Target, a putative monooxygenase: MTTQFPRIVHVDDAEPNRRRGGDLRAMLTPTAVGATSGFMGLAIVQPGERIGEHYHPYSEEFVYVVCGDLEVDLDGVPHALGPDQGLMIPVDMRHRFRNVGRTEARMVFHLGPLAPRPDLGHVDTEETPRALPPEHAEVTS

Starting nanobody binder, numbered sequentially along its chain: QLQLVESGGGLVQAGGSMRLSCAASRNLDPYGVGWHRQAPGKQRELVAKIDDDDTDYADSVKGRFTISRDNTKNTVYLQMNSLKVEDTAVYYCAALEYGPGFEYWGQGTQVTVSS

All structures and changes in binding here come from computation, not measurement.

## Trial 1

Problem: How does L96→F/G99→T in the binder's CDR3 compare with the starting design, the initial parent?

Solution: It ranks worse and is dropped. Parent L96 rests against target P118 and D119, while G99 grazes target P30, F39 and L114. The variant has no reliable pose, so contacts cannot explain the loss.

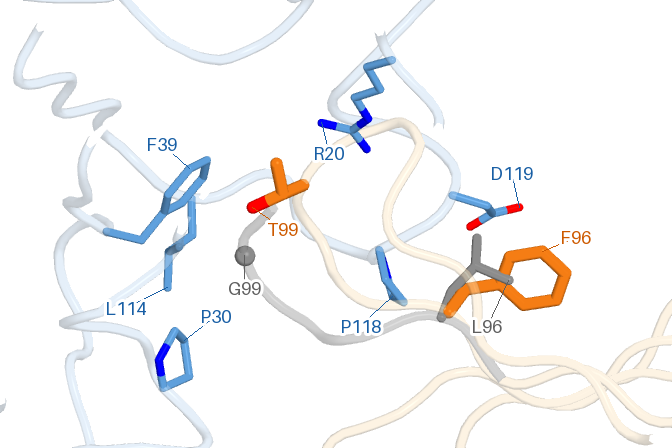
L96→F/G99→T overlaid on the parent's pose near target F39, L114 and P118, with old side chains gray, new ones orange and target residues blue. In every panel, a dashed line is a polar contact in that particular model; some don't hold up in repeat predictions, and the text doesn't count them.

## Trial 2

Problem: What does G99→A/Y104→E do in CDR3?

Solution: It is predicted to weaken binding, so the parent stays. Both original residues make only glancing contact, Y104 with target E15. Position 99 may need glycine's flexibility, but the variant's placement is uncertain and neither substitution is isolated.

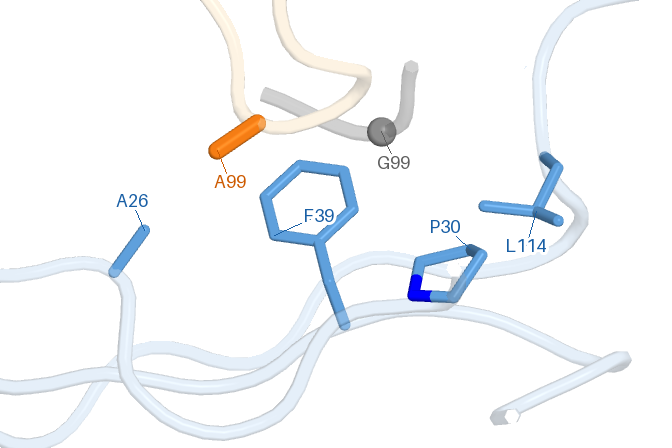
G99→A beside target A26, P30, F39 and L114.

## Trial 3

Problem: How does P30→S/L96→Y, spanning CDR1 and CDR3, fare?

Solution: It ranks about level and is not kept. S30 still meets target T31, and Y96 target P118 and D119. Binder K49 gains packing against target D119, perhaps offsetting E97's lost hydrogen bond to target T29.

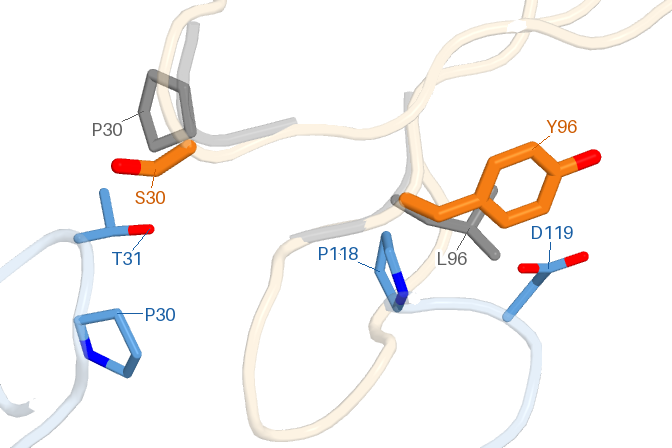
P30→S/L96→Y with target P30, T31, P118 and D119.

## Trial 4

Problem: What follows from P100→S/F102→Q in CDR3?

Solution: The variant comes out far behind and is discarded. Parent P100 lies against target A26, T29 and F39, and F102 against target N17, R20, L24 and A26. Polar replacements plausibly sacrifice nonpolar packing, though no dependable pose shows this.

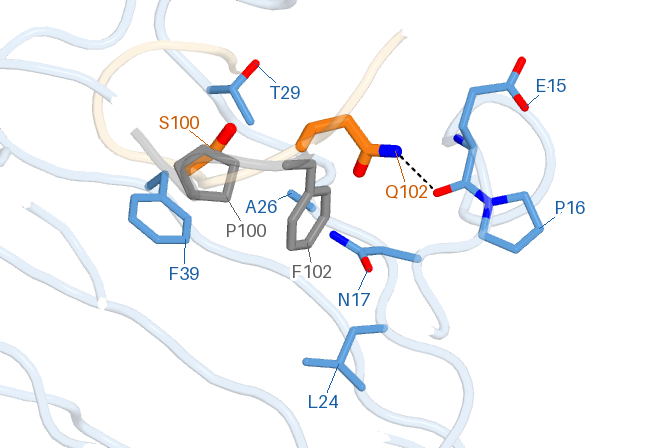
P100→S/F102→Q near target N17, L24, A26 and F39.

## Trial 5

Problem: Where does D51→R/E97→N, in CDR2 and CDR3, rank?

Solution: It ranks far worse, leaving the parent in place. Binder D51 forms a salt bridge with target R117, and E97 a hydrogen bond with target T29. Arginine might repel R117, but the variant cannot be placed reliably.

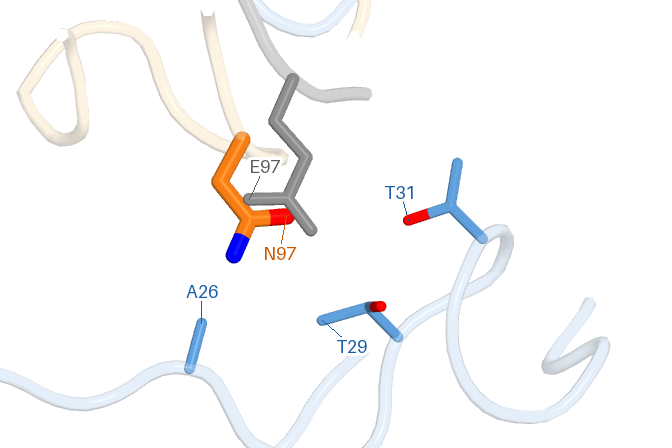
E97→N beside target A26, T29 and T31.

## Trial 6

Problem: What is the effect of P100→L/F102→Y in CDR3?

Solution: The pair is computed to be unfavorable and is dropped. Its pose is uncertain. Leucine lacks the rigidity of P100, whose backbone hydrogen-bonds to target R20, and tyrosine adds a hydroxyl, so nonpolar bulk alone may not suffice.

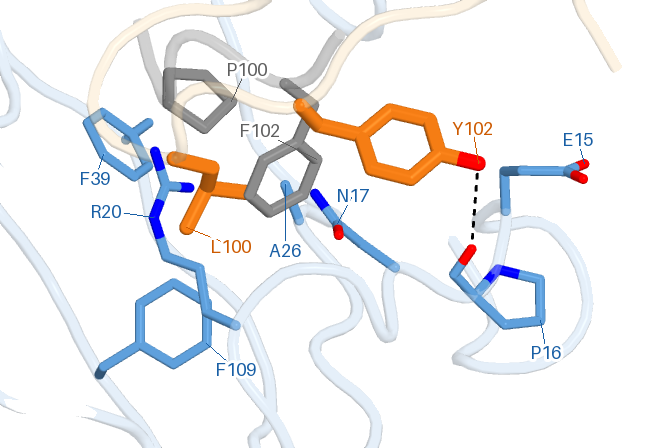
P100→L/F102→Y near target N17, R20, A26 and F39.

## Trial 7

Problem: How does P100→Y/F102→H compare with the parent?

Solution: It comes out far behind and is set aside, with no trustworthy pose. A larger ring at 100 and a more polar one at 102 may fit poorly around target A26.

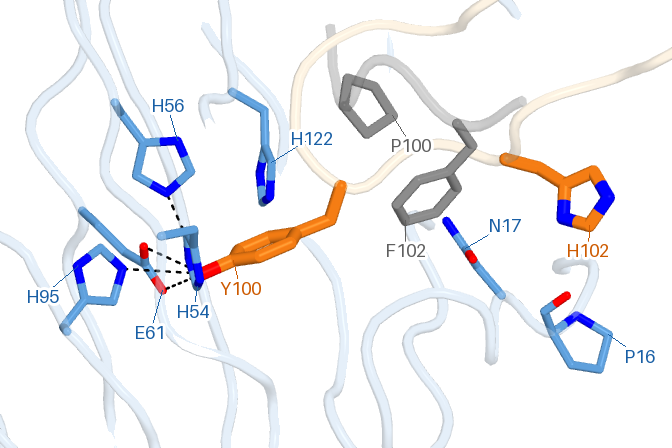
P100→Y/F102→H with target N17, H54, H56 and H122.

## Trial 8

Problem: What does P30→G/Y98→R do in CDR1 and CDR3?

Solution: It is predicted to strengthen binding and becomes the parent. Where Y98 leans on target P118, R98 reaches target P30 and L114 and hydrogen-bonds to the backbone of A115. G30 only brushes target T31, which binder Y31 now contacts, and E97 loses its bond to target T29. Arginine's reach may help, as may glycine's flexibility.

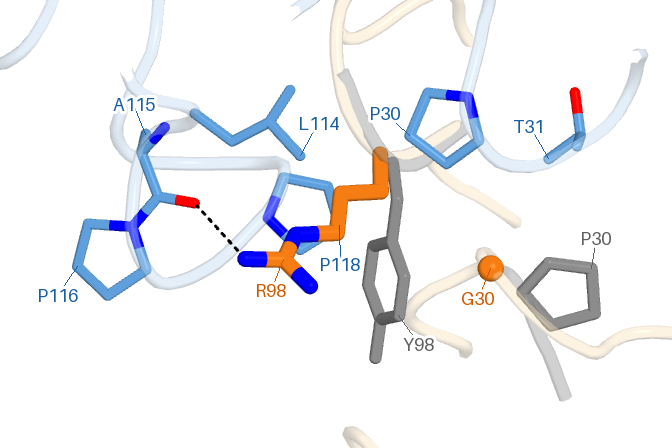
P30→G/Y98→R among target P30, T31, L114 and A115.

## Trial 9

Problem: How does G32→L/D51→F, in CDR1 and CDR2, fare?

Solution: It ranks better, and both substitutions carry forward. G32 hardly reaches target P118, whereas L32 packs against P118 and D119. F51 keeps aspartate's contact with target R117 and adds P118. The pose shifts, bringing binder R98 onto P118 too, while P100 and F102 lose contacts with target R20. Burying the target's nonpolar proline ring probably outweighs those losses.

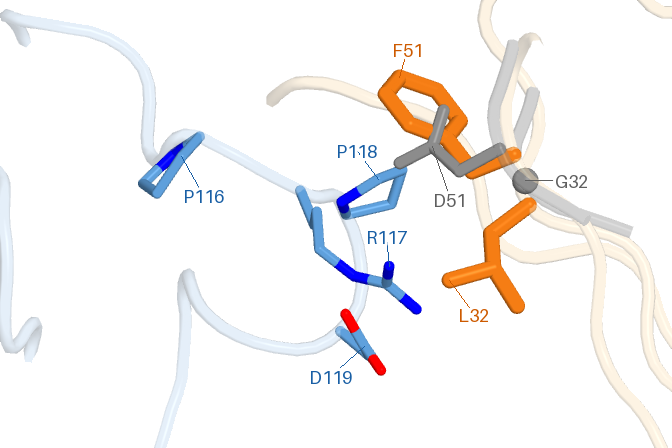
G32→L/D51→F beside target R117, P118 and D119.

## Trial 10

Problem: What follows from P100→A/E103→K in CDR3?

Solution: It is computed to be strongly unfavorable, so the parent stands. Alanine offers less surface to target A26, T29 and F39, and lysine could repel target R19, which E103 skims. Without a reliable pose, both explanations are tentative.

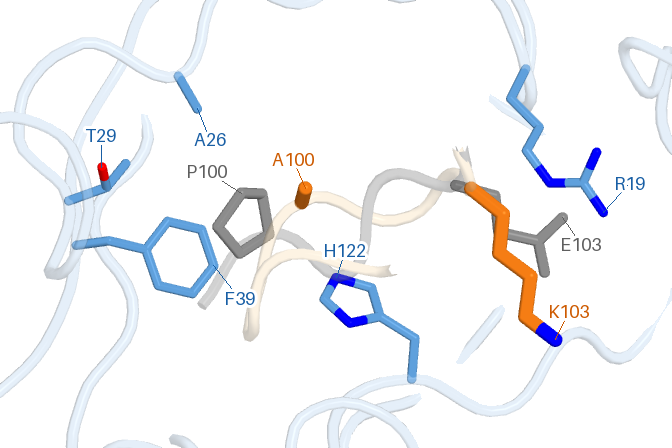
P100→A/E103→K overlaid on the parent's pose near target R19, A26, T29 and F39.

## Trial 11

Problem: Where does G30→Y/R98→Y, in CDR1 and CDR3, rank?

Solution: It comes out ahead and becomes the parent. Y30 packs against target P30 and T31, where glycine offers little. The restored Y98 keeps arginine's contacts, including the bond to target A115's backbone, and adds target P116 and R117. Broad rings seem to suit these proline-rich surfaces, though neither substitution is tested alone.

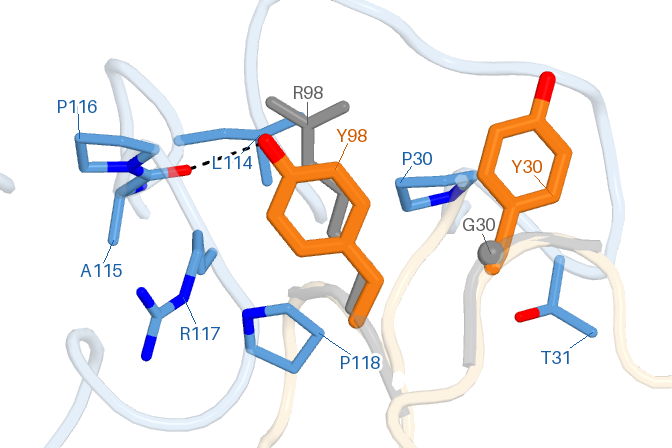
G30→Y/R98→Y with target P30, T31 and L114 through P118.

## Trial 12

Problem: What is the effect of Y98→W/G101→H in CDR3?

Solution: Binding is predicted to weaken greatly, and neither is kept. W98 lacks tyrosine's hydroxyl and loses the bond to target A115. Unlike glycine, H101 engages target R19, R20 and H122 closely, but the pose shifts and P100 leaves target T29 and F39. The new contacts apparently cannot compensate.

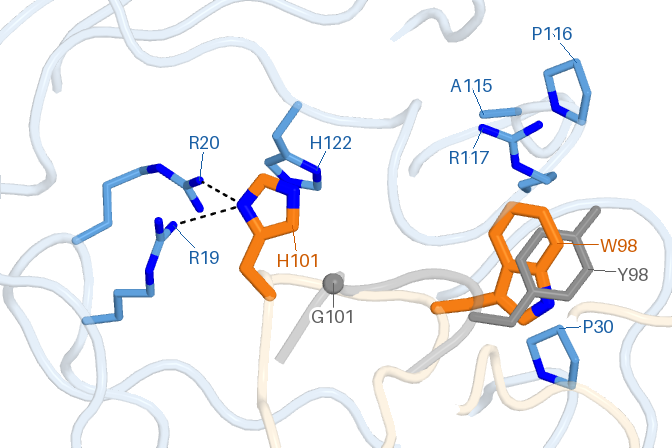
Y98→W/G101→H near target R19, R20, A115 and H122.

## Trial 13

Problem: How does L32→I/P100→R, in CDR1 and CDR3, fare?

Solution: It ranks far worse and is dropped. I32 retains leucine's partners, but R100 trades target A26, T29 and F39 for a salt bridge with target E15. As the binder shifts, Y30 loses target T31 and Y98 loses target P116. An ion pair seems a poor exchange for that packing.

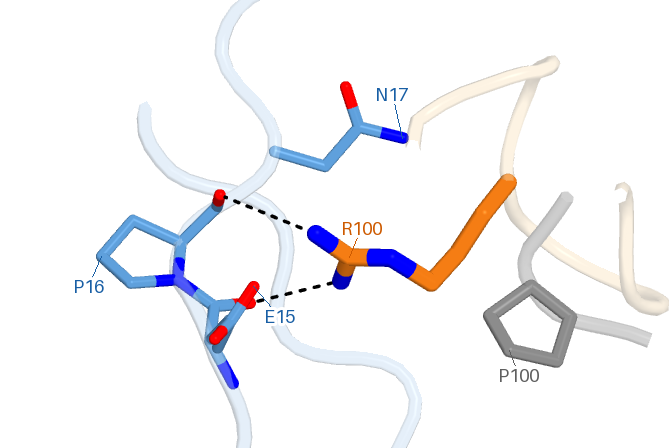
P100→R near target E15, P16 and N17, with the parent overlaid on the new pose.

## Trial 14

Problem: What does L32→I/L96→I do in CDR1 and CDR3?

Solution: It comes out far behind, so both leucines stay. I32 adds contact with target R117, but I96 nearly loses target P118 and D119. The pose shifts, taking P100 off target T29 and F39. Branching nearer the backbone may spoil the fit despite unchanged size.

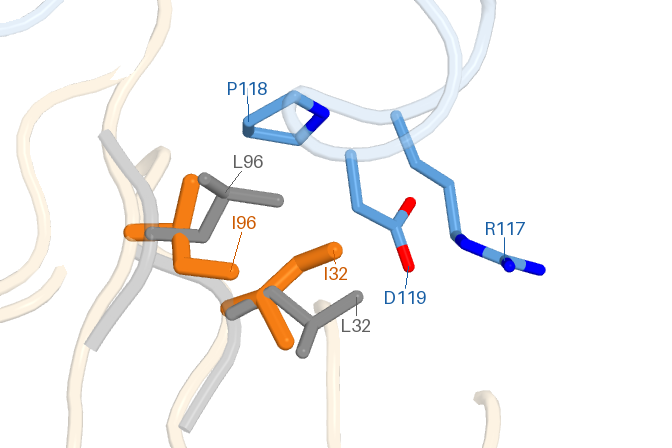
L32→I/L96→I beside target R117, P118 and D119.

## Trial 15

Problem: How does Y30→T/G99→L, in CDR1 and CDR3, compare?

Solution: The pair is computed to be highly unfavorable and is discarded. T30 keeps tyrosine's partners and hydrogen-bonds to target T31, while L99 reaches target A26, F39 and F109. However, the binder moves, breaking E97's bond to target T31 and Q1's to target E15. A side chain at 99 may displace the loop, consistent with trials 1 and 2.

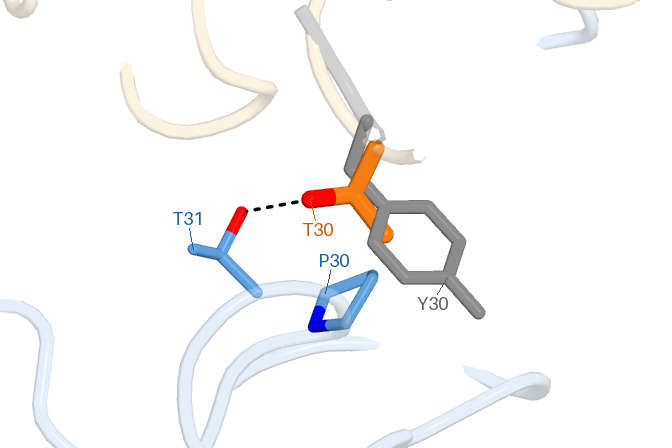
Y30→T beside target P30 and T31.

## Trial 16

Problem: What follows from F51→E/P100→H in CDR2 and CDR3?

Solution: It is predicted to weaken binding sharply, and the parent remains. In a shifted pose, E51 touches target R117 without a salt bridge and loses P118, while H100 keeps target A26 but loses T29 and F39. Reduced nonpolar packing is a likely cause.

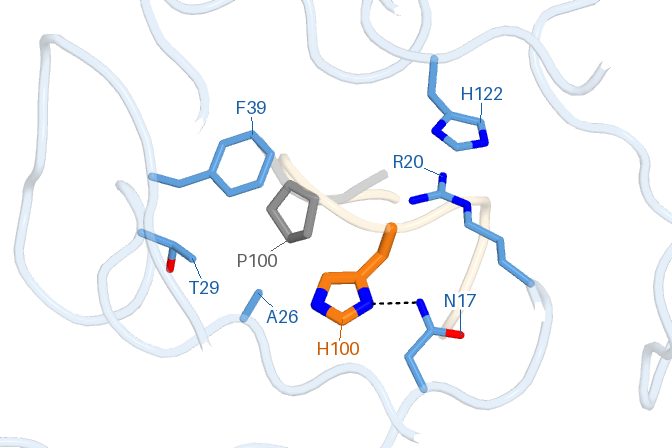
P100→H near target A26, T29 and F39.

## What this target wants

The best design comes from trial 11: QLQLVESGGGLVQAGGSMRLSCAASRNLDYYLVGWHRQAPGKQRELVAKIFDDDTDYADSVKGRFTISRDNTKNTVYLQMNSLKVEDTAVYYCAALEYGPGFEYWGQGTQVTVSS

It differs from the start by P30→Y/G32→L/D51→F and ranks far better, with a confidently predicted interface.

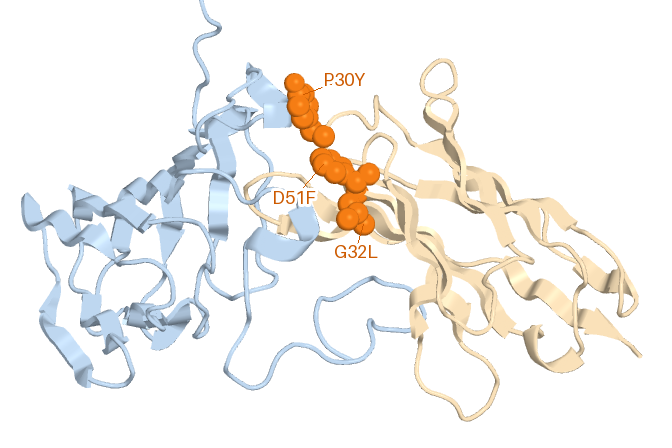
The whole final complex, target pale blue and binder pale orange, with side chains differing from the start as orange spheres.

The predictions favor nonpolar cover for target P118 from binder L32, F51 and L96. They also favor an aromatic Y30 against target P30 and T31, and Y98 spanning both patches while hydrogen-bonding to target A115's backbone. In CDR3, they prefer glycines at 99 and 101, with compact P100 and aromatic F102 around target A26. Polar support comes from binder Q1 and R26 to target E15, K49 to target D119, and E97 to target T31.

Because substitutions come in pairs, individual preferences remain inferences. The predictions argue against replacing P100, enlarging its neighboring glycines, swapping both leucines for isoleucine, or gaining polar contacts at the expense of existing packing.